The starting design is a nanobody (VHH) that has no well-defined seat in the model on its target, the UPF0102 protein TBC1_11206 from Bacteroidota.

Target sequence: MAEHNDLGRAGEEIAAKHLRDHGYTIRDTNWRFGKDEIDIIAETDNCLVVVEVKTRTSNYFGEPEVFVNSAKQRFLVRATQAYIEKNNIEKEARFDIISVILNNTTKRVHHIEDAFYPVL

Starting nanobody: QVQLQESGGGLVQAGDSLRLSCTTSGSSLSLYIMGWFRQAPGEEREFGASINRSGYPLYADSVKGRFTISRDNAKNTVYLQMNSLKAEDTAVYYCAAQERRPGRPLGEDQYWGQGTQVTVSS

Predicted structure:
């Protein structure tokens, strides 16, 4: 229970650092909308970038499996629209996934840009 | 405006494979995030798989390991290889295209095919 929360938080911190190191500006983290939250809201000159972070401890070689179910996709679209309206954003939204493998010997980040554009 | 046409659906037995195709016209496939969605009678349309412009796939849990999405931009075609089919995979399968353009509201520039029926019998 507590270890899962710690792993997820560590993964989100690693993802945020990755974004900052690659020229993104972080606007918000863990931005709540209803009963769920957007993990990271970042931006570039051209886009508002909404990021879902997936963290795994992966025991072997390869990329972690990445998925976002339909309910999460619908949530992200609704939450992003609310964020845009509240903050008067004029940039187009982009939806990214950052997959983090984190264990005692490995810290690997896989940034999937423009991963999906969910159906409302 | 892009137009999408699905093909390859049909009636098969559980355990069989099928390959769906989605051909684009009126625009280059390379501009789009592509996806396959499905809808069984009386149910909501469900995400199956998507593939971004760089070719990175994303799968729903229910099909991961059994379905493979791919794209061939030169042929303006997206494929869904469906292996180890189960009765619960019975649905109309829709190809979807999503264009990201600056200044456009969320939810615009989503395009859908007419669907192709996949029926898996025991």
């Amino acid at each position: 229970m507590a270890e899962h929360n710690d792993l997820g938080r560590a993964g989100e911190e690693i993802a945020a650092k990755h974004l900052r190191d690659h020229g993104y500006t972080i606007r918000d983290t863990n931005w709540r909308f209803g009963k769920d939250e957007i993990d990271i809201i970042a931006e570039t000159d051209n886009c508002l970038v909404v990021v879902e972070v997936k963290t795994r401890t992966s025991n072997y070689f390869g990329e972690p499996e990445v998925f976002v179910n339909s309910a999460k996709q619908r949530f992200l679209v609704r939450a992003t629209q609310a964020y845009i309206e509240k903050n008067n954003i004029e940039k187009e939204a982009r939806f990214d996934i950052i997959s983090v493998i984190l264990n005692n010997t490995t810290k690997r980040v896989h940034h999937i840009e423009d991963a999906f554009y969910p159906v409302l | 405006q892009v137009q999408l046409q699905e093909s390859g659906g049909g009636l098969v037995q559980a355990g069989d494979s099928l390959r769906l195709s989605c051909t684009t016209s009126g625009s280059s496939l390379s501009l789009y995030i592509m996806g396959w969605f499905r809808q069984a009678p009386g149910e909501e349309r469900e995400f199956g798989a998507s593939i971004n412009r760089s070719g990175y796939p994303l799968y729903a849990d229910s099909v991961k390991g059994r379905f493979t999405i791919s794209r061939d931009n030169a042929k303006n075609t997206v494929y869904l290889q469906m292996n180890s089919l189960k009765a619960e995979d019975t649905a109309v399968y829709y190809c979807a295209a999503q264009e990201r353009r600056p200044g456009r509201p969320l939810g615009e520039d989503q395009y859908w095919g007419q669907g192709t029926q996949v029926t898996v019998s025991s």

All structures and outcomes here are computed rather than measured, with each effect judged by comparing predicted interfaces. Every variant is built on the best design so far, called the template, and compared with it. Residues are numbered sequentially along each chain, not by an antibody scheme, and all mutations are in the nanobody.

The first variant combines Y56->F in CDR2 with Q98->L and Q110->E in CDR3, and is predicted to bind worse. It removes a hydroxyl, trades an amide for a hydrocarbon and adds a negative charge. Neither design has a reliable placement, so contacts cannot explain the loss.

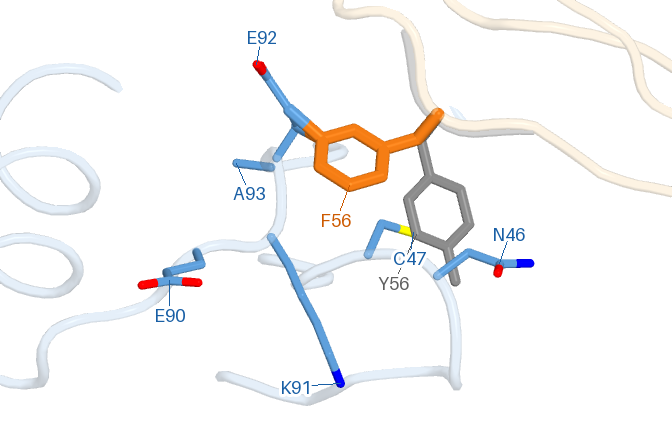
Y56->F near target residues E90 to A93, with the old binder laid onto the new pose, the old side chain in gray, the new one in orange and the target's residues in blue. Each close-up shows one of several predicted models, with close polar atoms joined by dashes; the text follows the consensus of the predictions, so the two can differ.

With R53->P in CDR2 and L106->F and E108->R in CDR3, predicted binding is essentially unchanged. A stiffer backbone, a larger hydrophobic side chain and a charge reversal still leave the nanobody without a definite site. The template stays as it is.

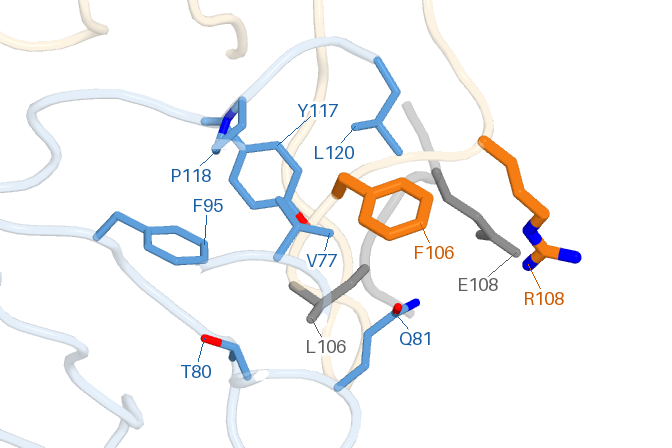
L106->F and E108->R with target residues T80, Q81, F95, Y117 and P118.

The combination of I33->R in CDR1, N52->R in CDR2 and R101->K in CDR3 is computed to be unfavorable. Two compact, neutral side chains become long and cationic, while the third mutation conserves charge. No trustworthy interface emerges to show which change matters.

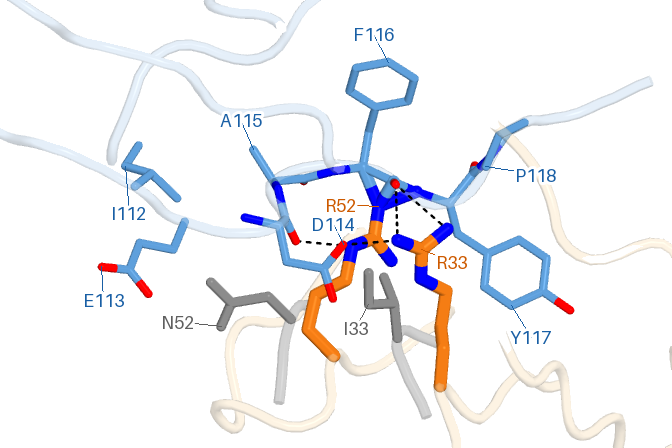
I33->R and N52->R beside the target stretch from I112 to P118.

Two acidic substitutions in CDR2, S50->D and L58->E, are predicted to weaken binding. Carboxylates are costly to take out of water unless they find partners, but with the placement still uncertain this is only a possible cause.

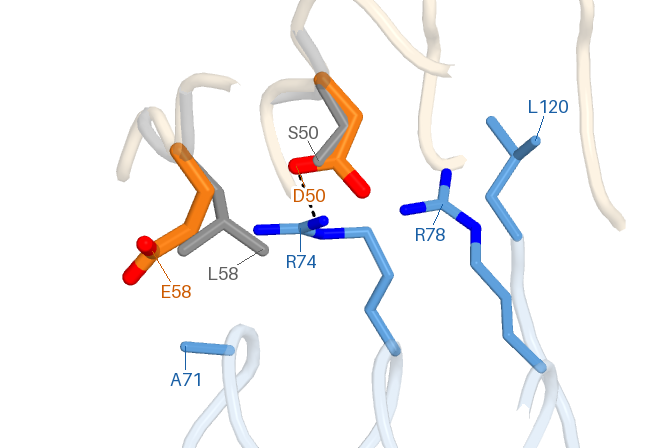
S50->D and L58->E with target residues A71, R74, R78 and L120, the old binder laid onto the new pose.

On its own, P102->R in CDR3 is computed to be about neutral. It lifts the proline's restraint on the backbone and adds a positive charge, yet the nanobody remains unsettled. The starting design continues as the template.

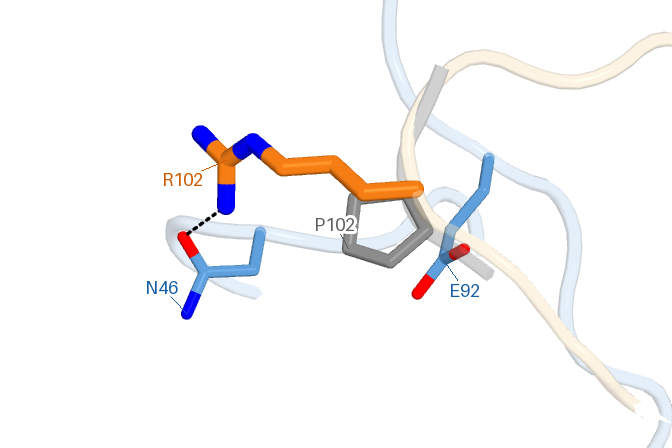
P102->R near target residues N46 and E92.

A variant carrying I33->M in CDR1, L58->A in CDR2 and E108->Y in CDR3 is predicted to bind better, and it adopts a definite pose. M33 rests against the target's F116 and Y117, while A58 only grazes the target's V66, V68 and Q73. Y108 lies against target P118 and hydrogen-bonds to the backbone of target A93.

The chemistry is plausible, since flexible methionine adapts well to aromatic rings and tyrosine offers proline a flat face that glutamate lacks. Alanine may simply make room. The credit cannot be divided among the three mutations, and all pass into the new template.

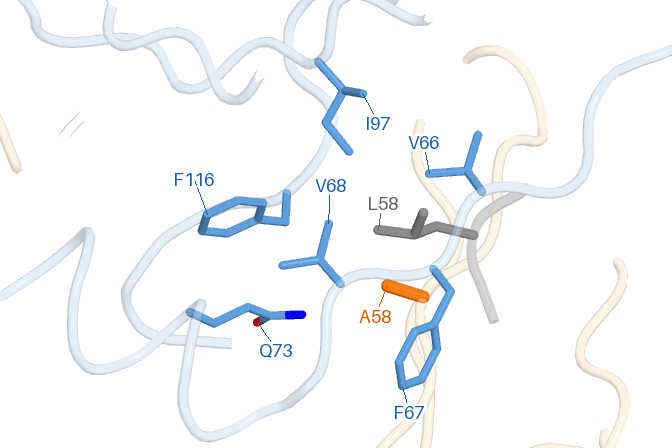
L58->A among target residues V66, F67, V68, Q73 and F116.

The CDR3 mutation L106->G is predicted to weaken binding greatly. In the template, L106 nestles against the target's Q81, I84, A93 and F95, a largely nonpolar patch where a helix meets a strand. Glycine has no side chain to cover it and also loosens the loop, and the pose becomes uncertain. As the only mutation here, it points to the leucine as an anchor.

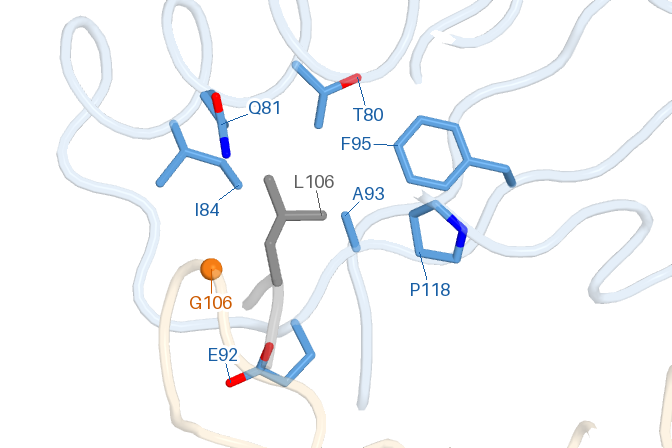
L106->G with target residues Q81, I84, A93 and F95.

Pairing Y56->L in CDR2 with L106->I in CDR3 is computed to be strongly unfavorable. The template's Y56 lies across target V66, H110 and I112, and its L106 covers the patch around target I84; the variant has no dependable placement. Both replacements are hydrophobic, so shape probably matters at one or both sites. Leucine lacks the breadth of a ring, and isoleucine branches closer to the backbone than leucine does.

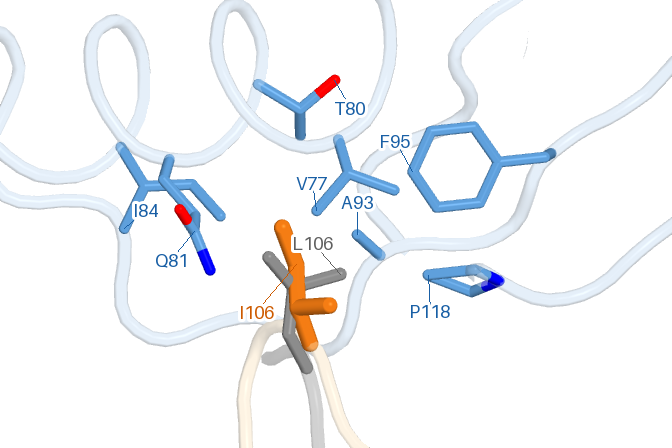
L106->I with target residues T80, Q81, I84, A93 and F95.

The variant with Y59->F in CDR2 and Y108->K in CDR3 is predicted to bind worse. Beforehand, Y59 touches target F67, and Y108 engages target P118 and the A93 backbone. Afterward, the model cannot place the nanobody with confidence. One mutation removes only a hydroxyl, whereas the other exchanges a ring for a flexible, charged chain, but this variant alone cannot separate their effects.

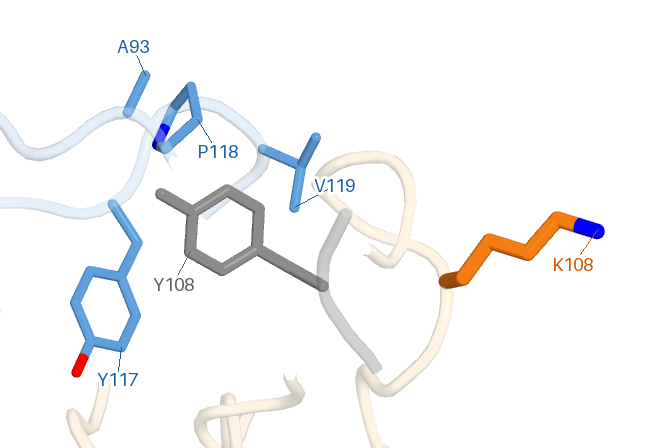
Y108->K with target residues A93, Y117, P118 and V119, the variant laid onto the template's pose.

Together, N52->W in CDR2 and P102->G and G103->S in CDR3 are predicted to weaken binding sharply. The template's N52 hydrogen-bonds to the backbone of target D114, while P102 and G103 merely brush target E92. The defined pose disappears. Tryptophan may be too bulky for the asparagine's place, although moving a glycine and removing a proline could also reshape CDR3.

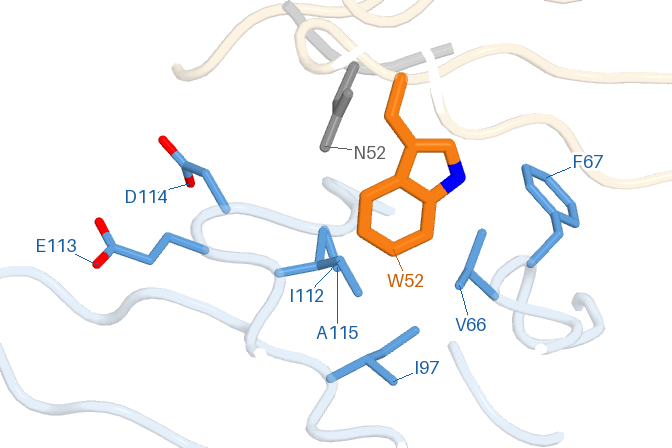
N52->W with target residues V66, F67 and I112 to A115.

Introducing M33->N in CDR1 and R104->G in CDR3 gives a design predicted to bind far worse. M33 had covered the target's F116 and Y117, and R104 had made only glancing contact with target E92; no clear pose remains. A short polar amide seems a poor substitute for methionine against two rings, though the added flexibility of glycine may contribute.

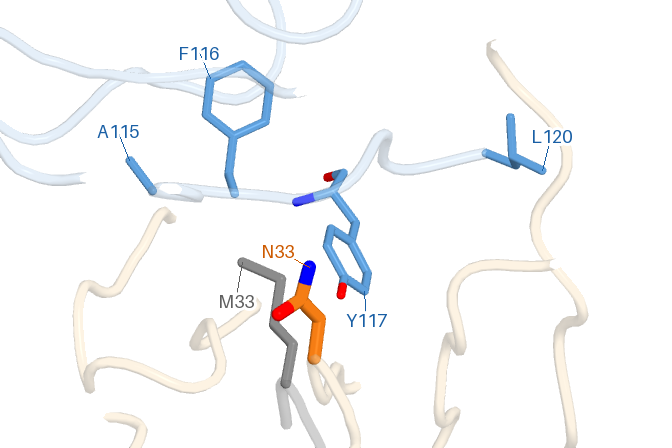
M33->N with target residues A115, F116, Y117 and L120.

Made alone, Y59->F in CDR2 is computed to be favorable. The ring keeps its contact with target F67, and the residue gains a main-chain hydrogen bond to the backbone of target V66. Elsewhere, A58 settles against target V66 and L106 reaches target T80, although Y108 loses its hydrogen bond to target A93.

Because the new bond joins two backbones, removing the hydroxyl probably helps indirectly, by letting the nanobody seat a little differently. The result also suggests that Y108->K was the liability when the two were paired. F59 joins the template.

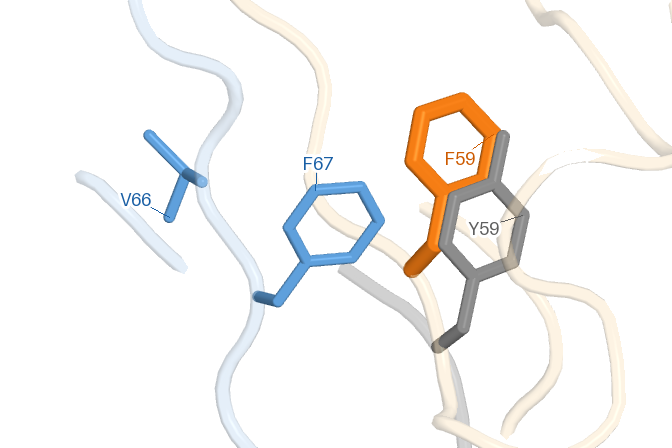
Y59->F beside target residues V66 and F67.

The single CDR2 mutation N52->L is computed to be highly unfavorable. In this template, N52 hydrogen-bonds to the target backbone at both E113 and D114. Leucine is similar in size but its side chain cannot form such bonds, and the placement becomes unreliable. The site therefore appears to need the polar amide as well as a good steric fit.

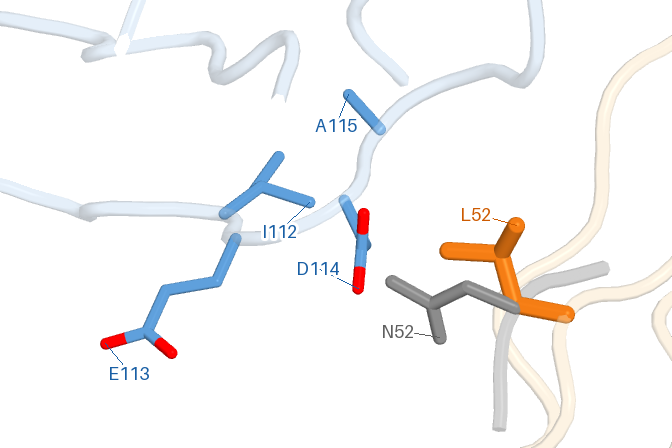
N52->L with target residues I112, E113, D114 and A115.

The adjacent CDR3 mutations D109->H and Q110->D are predicted to strengthen binding. Position 109 has no persistent target contact before or after. Q110 simply leans on target Y117, whereas D110 keeps that contact and adds a hydrogen bond, as suits a carboxylate beside a phenolic hydroxyl. Meanwhile, Y108 regains its bond to the backbone of target A93, and the nanobody's R100 loses its own. The bond from D110 is an attractive explanation, but an indirect effect of H109 cannot be excluded. Both mutations are carried forward.

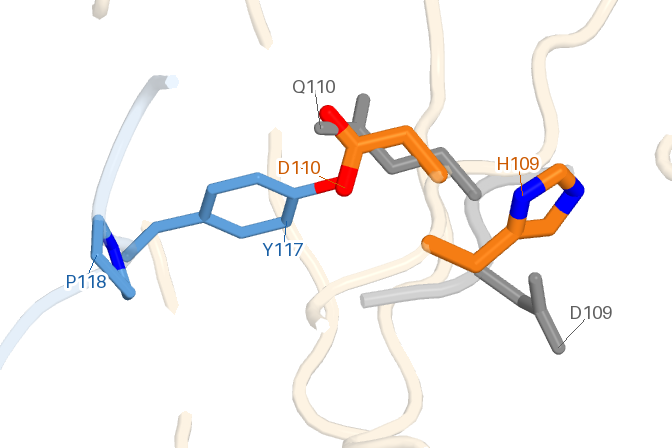
Q110->D and D109->H with target residues Y117 and P118.

With M33->N in CDR1 and A58->L in CDR2, the nanobody is predicted to bind much worse. M33 contacts target D114, F116 and Y117, of which N33 retains only Y117. A58 touches target F116, whereas the restored leucine meets target Q73 instead.

The whole pose shifts. New contacts appear, including one between framework F47 and target V119, but framework F37 leaves target Y117 and N52 loses its bond to target E113. Both variants containing N33 fare very poorly, which casts suspicion on it, although neither tests it alone and the bulkier L58 may also displace the nanobody.

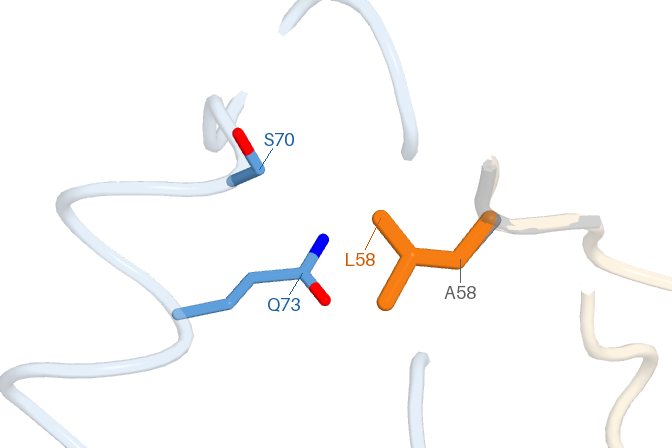
A58->L with target residues S70 and Q73, the old binder laid onto the new pose.

Placing two arginines in CDR3, through E99->R and P102->R, is computed to be favorable. Neither residue at position 99 holds a steady contact with the target. P102 skims target E92, and R102 extends this light touch to target E90 and K91. Elsewhere, L106 gains contact with target L120, while F59 loses contact with target E65.

These contacts do not clearly explain the gain. A more positive loop may complement the target's acidic E90 and E92, or the loop may change shape. P102->R was neutral earlier, but in a design without a settled pose, so its share here is unknown. Both arginines enter the template.

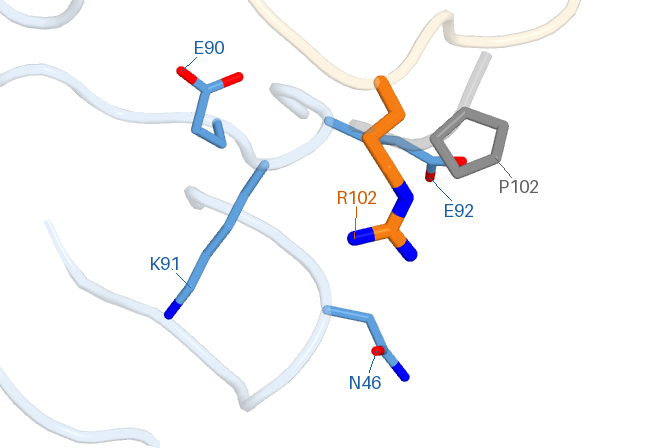
P102->R with target residues E90, K91 and E92, the old binder laid onto the new pose.

A variant bearing N52->R in CDR2 and D110->W in CDR3 is predicted to bind far worse. In the template, N52 bonds to the backbone of target E113 and D114, and D110 bonds to target Y117. Both short polar groups give way to large side chains, and no reliable pose survives. Either mutation could be responsible, though the result agrees with the other losses on replacing N52.

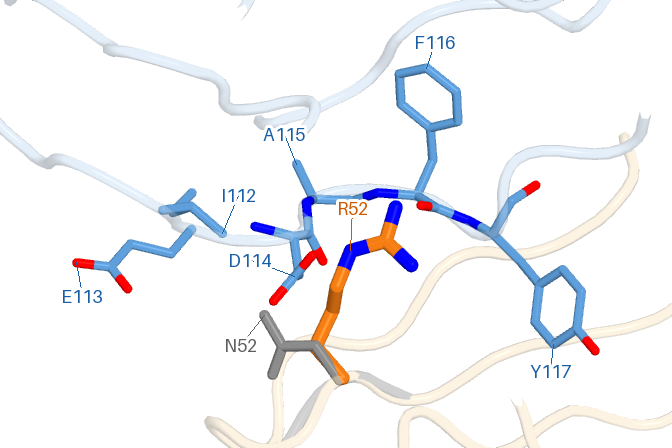
N52->R with target residues I112 to Y117, the variant laid onto the template's pose.

The CDR2 mutation S50->R is predicted to weaken binding substantially. The serine sits against target Y117. Arginine instead reaches target F116 and L120, with hydrogen bonds to target Q73 and the L120 backbone, and the pose shifts. CDR3 picks up contacts with target A93 and Y117, but M33 and N52 no longer press against target D114, and F37 parts from target Y117. The long side chain probably wins its own contacts at the expense of the surrounding fit.

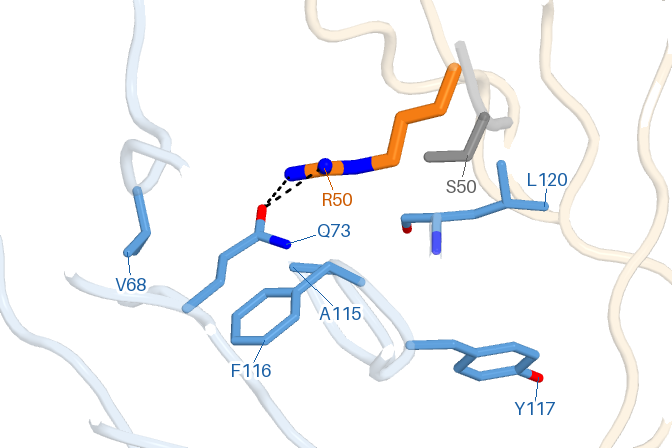
S50->R with target residues Q73, F116, Y117 and L120.

The best design overall carries I33->M, L58->A, Y59->F, E99->R, P102->R, E108->Y, D109->H and Q110->D. It is predicted to bind far better than the starting nanobody, and its interface is modelled with confidence.

Final nanobody: QVQLQESGGGLVQAGDSLRLSCTTSGSSLSLYMMGWFRQAPGEEREFGASINRSGYPAFADSVKGRFTISRDNAKNTVYLQMNSLKAEDTAVYYCAAQRRRRGRPLGYHDYWGQGTQVTVSS

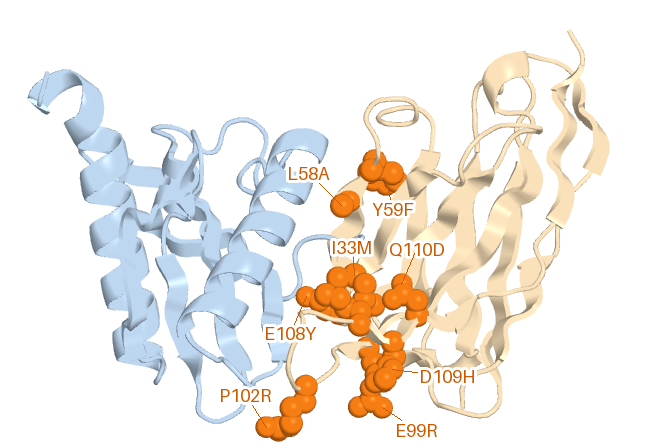
The whole final complex, with the target in pale blue, the nanobody in pale orange and the side chains that differ from the start as orange spheres.

The predictions favor a binder that closely surrounds the target segment from D114 to L120, especially Y117. The nanobody's M33, F37, S50, A96 and Q98 all lie against that tyrosine, and D110 hydrogen-bonds to it. The preferred pattern has a flexible nonpolar side chain at 33, a small one at 50 and a short hydrogen-bond acceptor at 110. Alongside these, asparagine at 52 engages the target backbone, and tyrosine at 108 covers target P118 and L120 while bonding to target A93.

Hydrophobic contacts flank this center. Leucine at 106 fits against the target helix at T80, Q81 and I84, and tyrosine at 56 covers target V66 and I112, with phenylalanine favored at 59 and, less certainly, alanine at 58. A positive CDR3 also appears to suit the site, where R100 forms salt bridges with target E92 and D114, and R104 with target E90.

The predictions argue most clearly against stripping the side chain from 106, making 52 nonpolar or putting arginine at 50. Evidence from combined mutations also discourages asparagine at 33, lysine at 108, and the pairing of leucine at 56 with isoleucine at 106.